The binder covers a mostly helical surface of a DUF7041 domain-containing protein from Nephilidae spiders, where exposed leucines and a phenylalanine lie beside polar residues. It is a nanobody, numbered here straight along the chain rather than by an antibody scheme. All structures and binding outcomes below come from computer prediction, with no assay behind them.

Target: MTEDGNAQQHVSRVATKLPPLWKHNIKLWFLQAEANFELSGITNDVTKYNNVLAAIDSEILSVVSDLLFDPPHADQYATLKKRLI

Starting nanobody: DVQLVESGGGSVQAGGSLRLSCAASGRTFSLNIMAWFRQAPGKEREFVVAIFLNDGSASYADSVKGRFTISVDNAKDTVYLQMNSLKPEDTAVYYCAAHMLIIEEDIPKHYWGLGTQVTVSS

At the start, nanobody residues A35, F37, A97, H99, H110 and W112 gathered around target F69. The binder's I33, A50 and F52 met target L61, while its CDR3 reached target N50, L53 and A54. Every substitution below is in the nanobody.

## Step 1: CDR2 and CDR3

F52→H/H110→I ranked far below the starting design. F52 had covered target I56, D57, S58 and L61, and H110 had rested against target F69 and P71. The variant could not be placed reliably, so its new contacts are unknown. Losing either the nonpolar ring at 52 or the histidine beside F69 may have mattered.

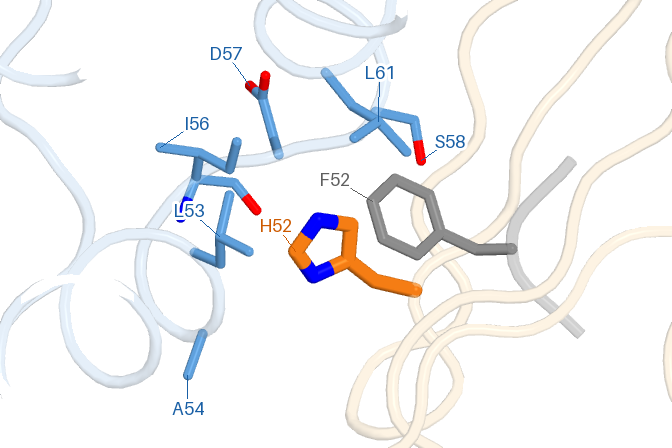
F52→H near target I56, D57, S58 and L61, with the old side chain gray, the new one orange and target residues blue. The close-ups each come from a single predicted structure, whose polar contacts are dashed; the text follows the consensus of the predictions, so the two can differ.

## Step 2: Two alanines

With A35→N/A50→M, predicted binding was far worse, and no dependable binding geometry emerged. The alanines had touched target F69 and L61, respectively. A methyl group in direct contact suggests little spare room, so either larger side chain may have crowded the interface.

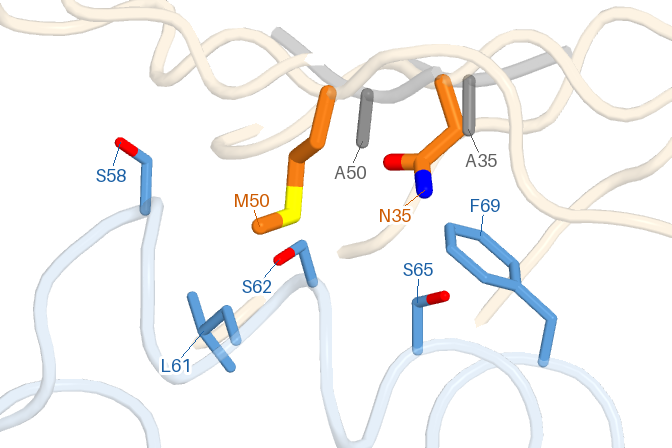
A50→M and A35→N with target L61, S62, S65 and F69.

## Step 3: CDR1 and CDR3

A35→L/L101→M/K109→R scored far below the starting design, again with an uncertain placement. A35 had met target F69, L101 had met target L53 and A54, and K109 had no stable contact. Leucine is nonpolar but may be too bulky at 35, though the methionine could also be responsible.

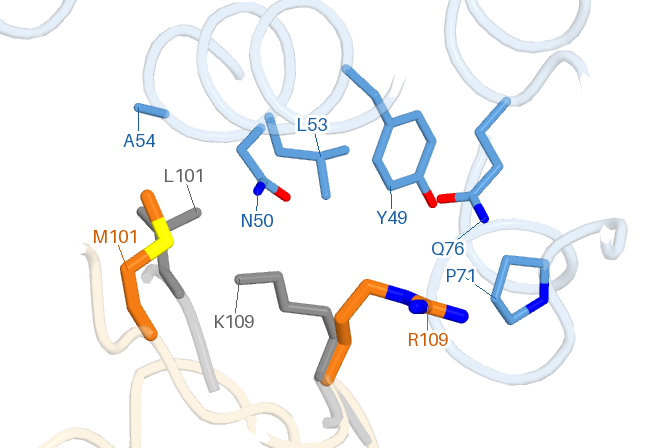
L101→M and K109→R laid onto the earlier design's pose, with target N50, L53, A54 and P71.

## Step 4: Positions 101 and 109

The L101→G/K109→F variant ranked far lower and yielded no trustworthy complex. Glycine removed the side chain that had covered target L53 and A54, and may have loosened CDR3. Phenylalanine replaced a lysine that lacked a lasting contact, and its share is unknown. The starting sequence remained the best design so far.

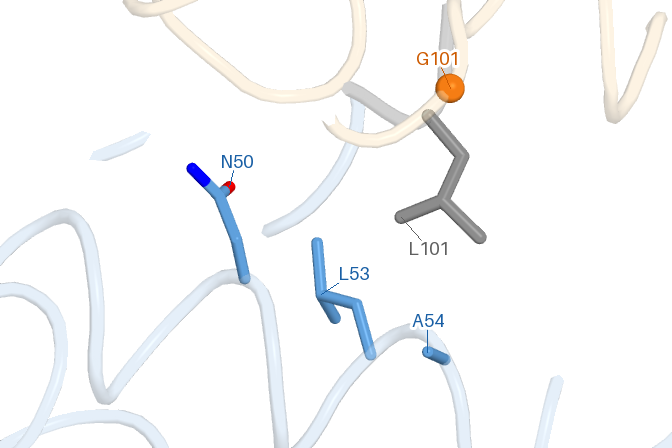
L101→G laid onto the earlier design's pose, beside target N50, L53 and A54.

## Step 5: Positions 32 and 52

N32→H/F52→L was predicted to bind better, and both substitutions were kept. H32 reached target L53, whereas asparagine had made no consistent contact. L52 held target D57, S58 and L61 but gave up I56, suggesting that a smaller nonpolar side chain suffices here. Binder I103 gained a backbone hydrogen bond to target N50, while binder W112 lost its bond to the F69 backbone.

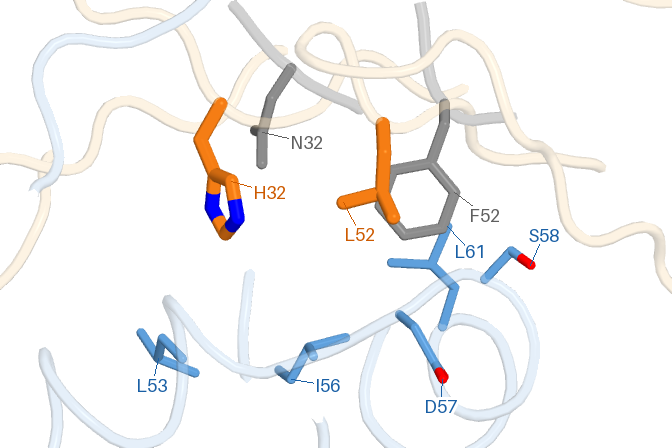
F52→L and N32→H with target L53, I56, D57, S58 and L61.

## Step 6: Within CDR3

I102→N/I103→L/P108→S ranked far higher and became the best design so far. S108 hydrogen-bonded to target N50, where proline had only leaned against Y49 and N50. L103 kept target V14, N50 and A54 and added N51, though without isoleucine's backbone bond. N102 stayed clear of a surface that I102 had only grazed.

Binder E104 and D106 also picked up target R13, while binder S59 lost its bond to the S58 backbone. A hydroxyl partner for N50's amide is a plausible source of the gain, but the three substitutions cannot be separated.

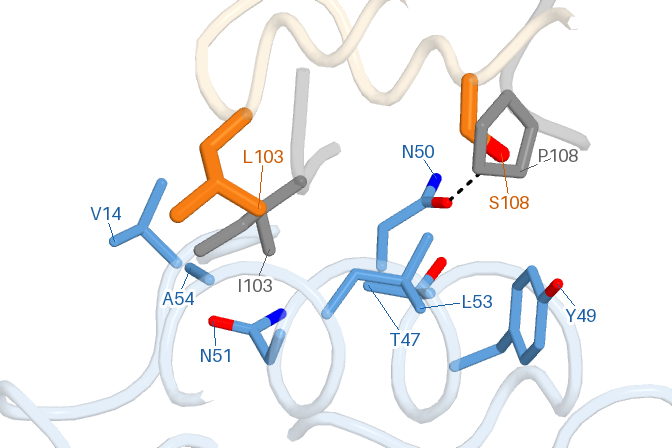
I103→L and P108→S with target V14, Y49, N50, N51 and A54.

## Step 7: Positions 106 and 109

D106→N/K109→R scored about level with the best design so far and was not adopted. Like aspartate, N106 hydrogen-bonded to target T47 and N50, although both it and binder E104 lost touch with target R13. Position 109 stayed away from the target. This suggests that short hydrogen-bonding reach at 106 matters more than negative charge.

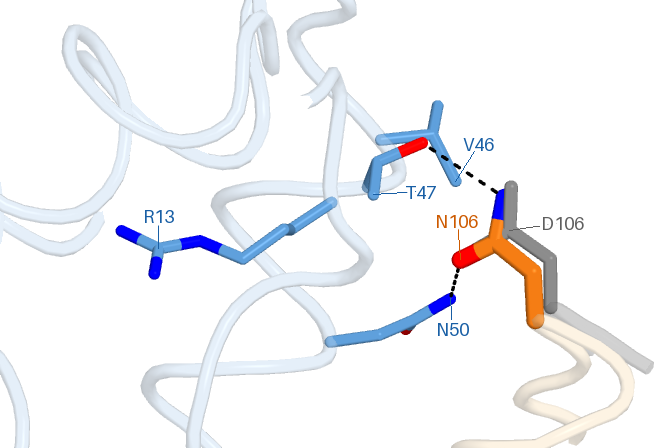
D106→N with target R13, T47 and N50.

## Step 8: Positions 103 and 106

Predicted binding was far worse for L103→P/D106→R. Proline lost leucine's contacts with target V14, N50, N51 and A54. R106 kept a backbone bond to N50, but its side chain went to N51, abandoning aspartate's bonds to T47 and N50. Nonpolar cover and polar pairing were disrupted together, and either could explain the drop.

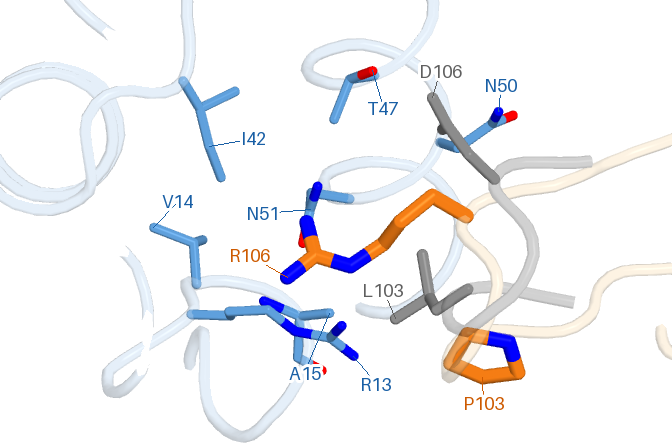
D106→R and L103→P with target V14, T47, N50 and N51.

## Step 9: Positions 33 and 99

I33→V/H99→I ranked above the best design so far and replaced it. Partners were unchanged: target L61 and F69 for position 33, and L68 and F69 for position 99. Isoleucine may suit that greasy patch better than the more polar histidine, and valine may ease the fit. Binder S59 gained contact with target S58 and a hydrogen bond to S62, while binder H32, F37 and A50 slipped away from L53, D66 and L61, respectively.

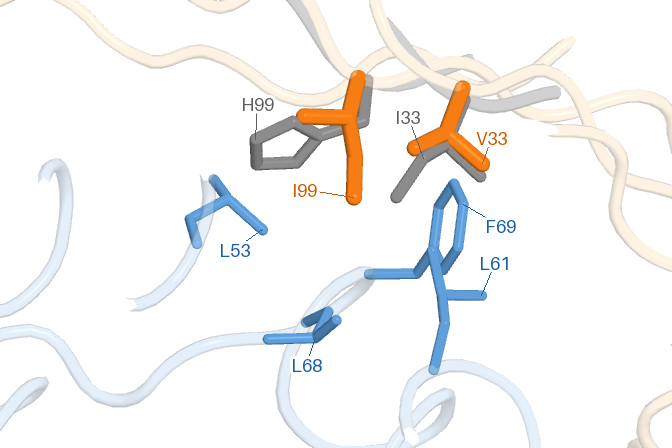
H99→I and I33→V with target L61, L68 and F69.

## Step 10: Positions 99 and 106

I99→V/D106→K scored far below the new best design. V99 still met target L68 and F69, but K106 only brushed T47 and N50, losing aspartate's hydrogen bonds. The bond from binder S59 to target S62 went too. Lysine's poor fit seems the likelier cause, although the shorter valine may have contributed.

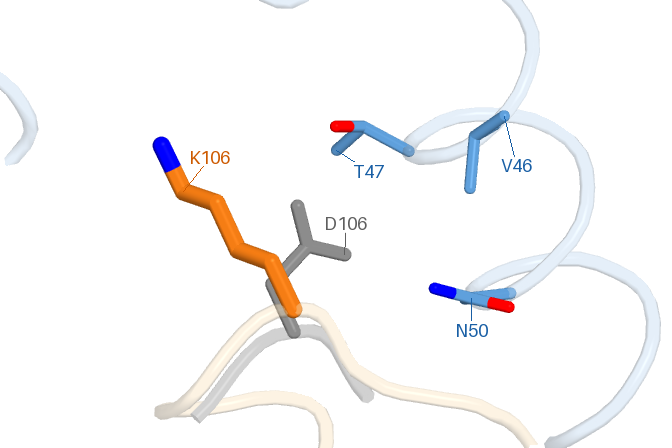
D106→K beside target V46, T47 and N50.

## Step 11: Positions 33 and 101

V33→L/L101→F was predicted to bind far worse. Both positions kept their target partners, L61 and F69 for 33 and N50, L53 and A54 for 101, so these contacts do not explain the result. Added bulk may have shifted the fit, since binder L103 lost target A54 and binder S59 lost S58 and S62.

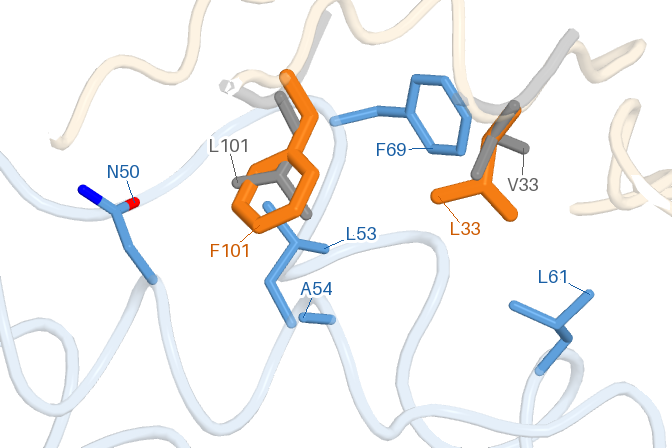
L101→F and V33→L with target N50, L53, A54, L61 and F69.

## Step 12: Positions 103 and 108

A far lower rank followed L103→T/S108→Y. Threonine lost leucine's hold on target N50, N51 and A54. Y108 bonded to N50 through its backbone and spread across N50, L53 and A54, the very residues that binder L101 now lost. The ring appears to have displaced that leucine.

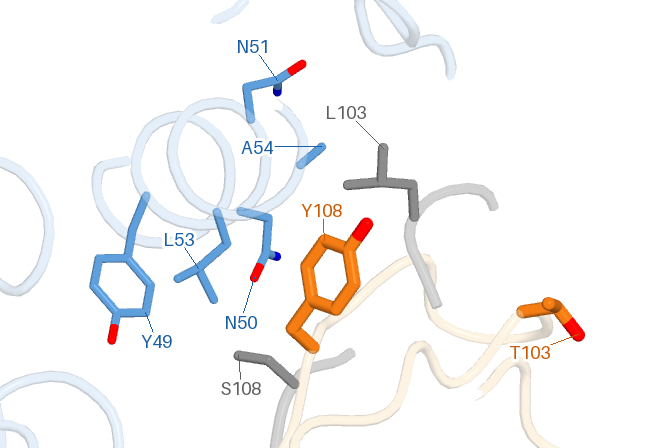
S108→Y and L103→T with target N50, N51, L53 and A54.

## Step 13: Positions 59 and 107

S59→K/I107→L left the ranking essentially unchanged and was not carried forward. K59 lay along target S58, E59 and S62, perhaps making up for serine's lost hydrogen bond to S62. Position 107 only skimmed target N50 with either side chain.

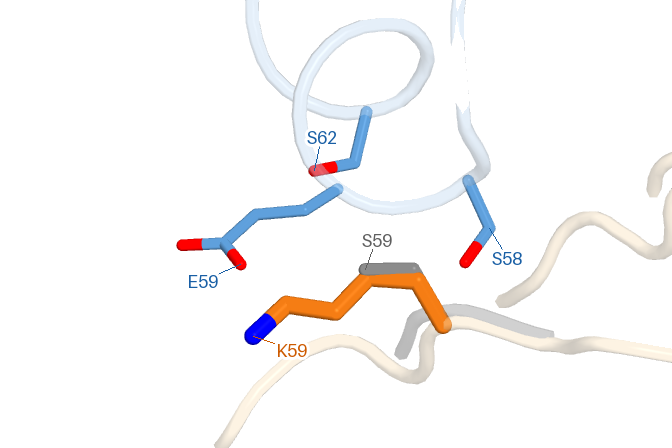
S59→K with target S58, E59 and S62.

## Step 14: Positions 52 and 106

L52→F/D106→I ranked below the best design so far. Phenylalanine added target I56 and L61 to leucine's D57 and S58. I106 touched target T47 and N50 and bonded to N50 through its backbone, but could not supply aspartate's side-chain bonds. Binder L103 also lost N50 and N51. The wider coverage at 52 apparently did not offset these losses.

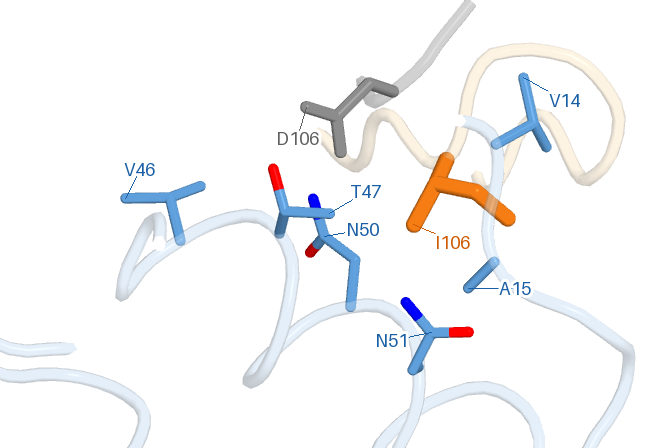
D106→I with target T47, N50 and N51.

## Step 15: Within CDR2

For A50→K/L52→Y, predicted binding was far worse, and the nanobody's position was unresolved. A50 had sat just within reach of target L61, with L52 against D57 and S58. A long, charged lysine may fit poorly beside L61, though the tyrosine cannot be ruled out.

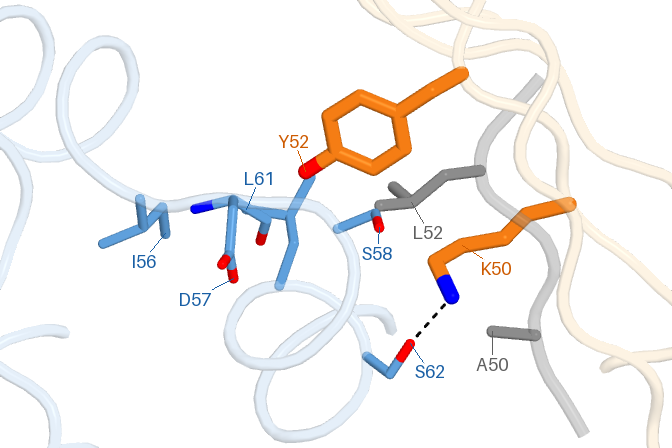
L52→Y and A50→K with target D57, S58, L61 and S62.

## Step 16: Across the CDRs

H32→L/S59→M/L103→F scored below the best design so far. Position 32 stayed marginal near target L53. M59 lay along target S58, E59 and S62 without serine's hydrogen bond. F103 kept target N51 and A54 but traded N50 for K17. Since lysine at 59 had been tolerated with similar contacts, the ring at 103 is the likelier cause.

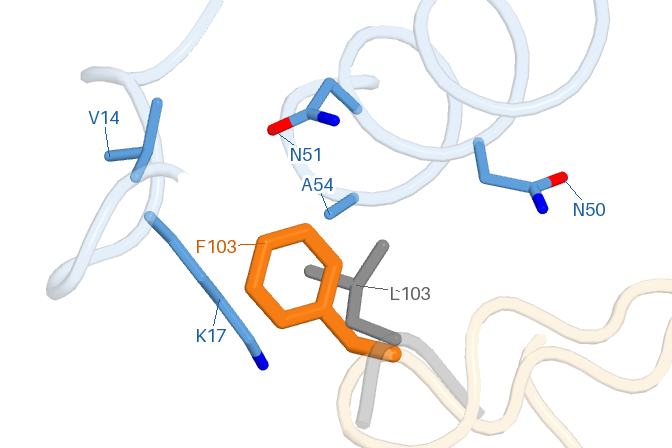
L103→F with target K17, N50, N51 and A54.

## What this target wants

The best design overall came from step 9 and carried N32→H/I33→V/F52→L/H99→I/I102→N/I103→L/P108→S. It ranked far above the start, with a confidently predicted interface.

Final nanobody: DVQLVESGGGSVQAGGSLRLSCAASGRTFSLHVMAWFRQAPGKEREFVVAILLNDGSASYADSVKGRFTISVDNAKDTVYLQMNSLKPEDTAVYYCAAIMLNLEEDISKHYWGLGTQVTVSS

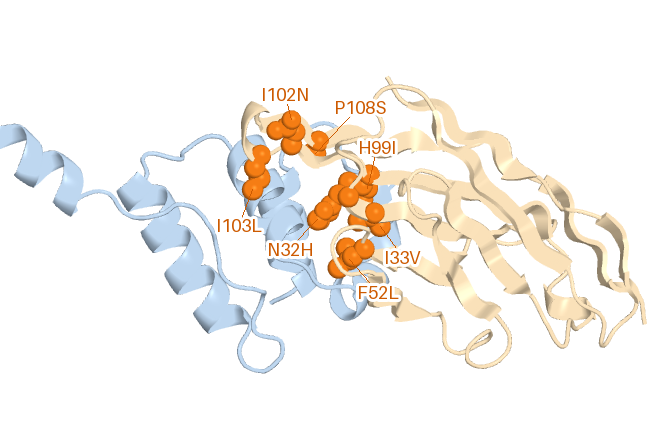
The whole final complex, with the target pale blue, the binder pale orange and side chains that differ from the start as orange spheres.

Substitutions always came in groups, so preferences at single positions are inferences. Around target L61, L68 and F69, the predictions favor a close, largely nonpolar fit: binder V33 and I99, small A35 and A97, and the rings of F37, H110 and W112, with W112 also bonding to the F69 backbone. Binder F47 covers target S62 and S65, L52 meets D57 and S58, and position 59 accepts serine or lysine.

Around target T47 and N50, the predictions favor short hydrogen-bonding side chains, aspartate or asparagine at binder 106 and serine at 108. Leucines at 101 and 103 cover the neighboring surface from N50 to A54.

They argue against enlarging the binder's alanines at 35 and 50, polar rings at 52, long basic or purely nonpolar side chains at 106, and aromatic rings at 101, 103 or 108. Shrinking either CDR3 leucine also looks best avoided.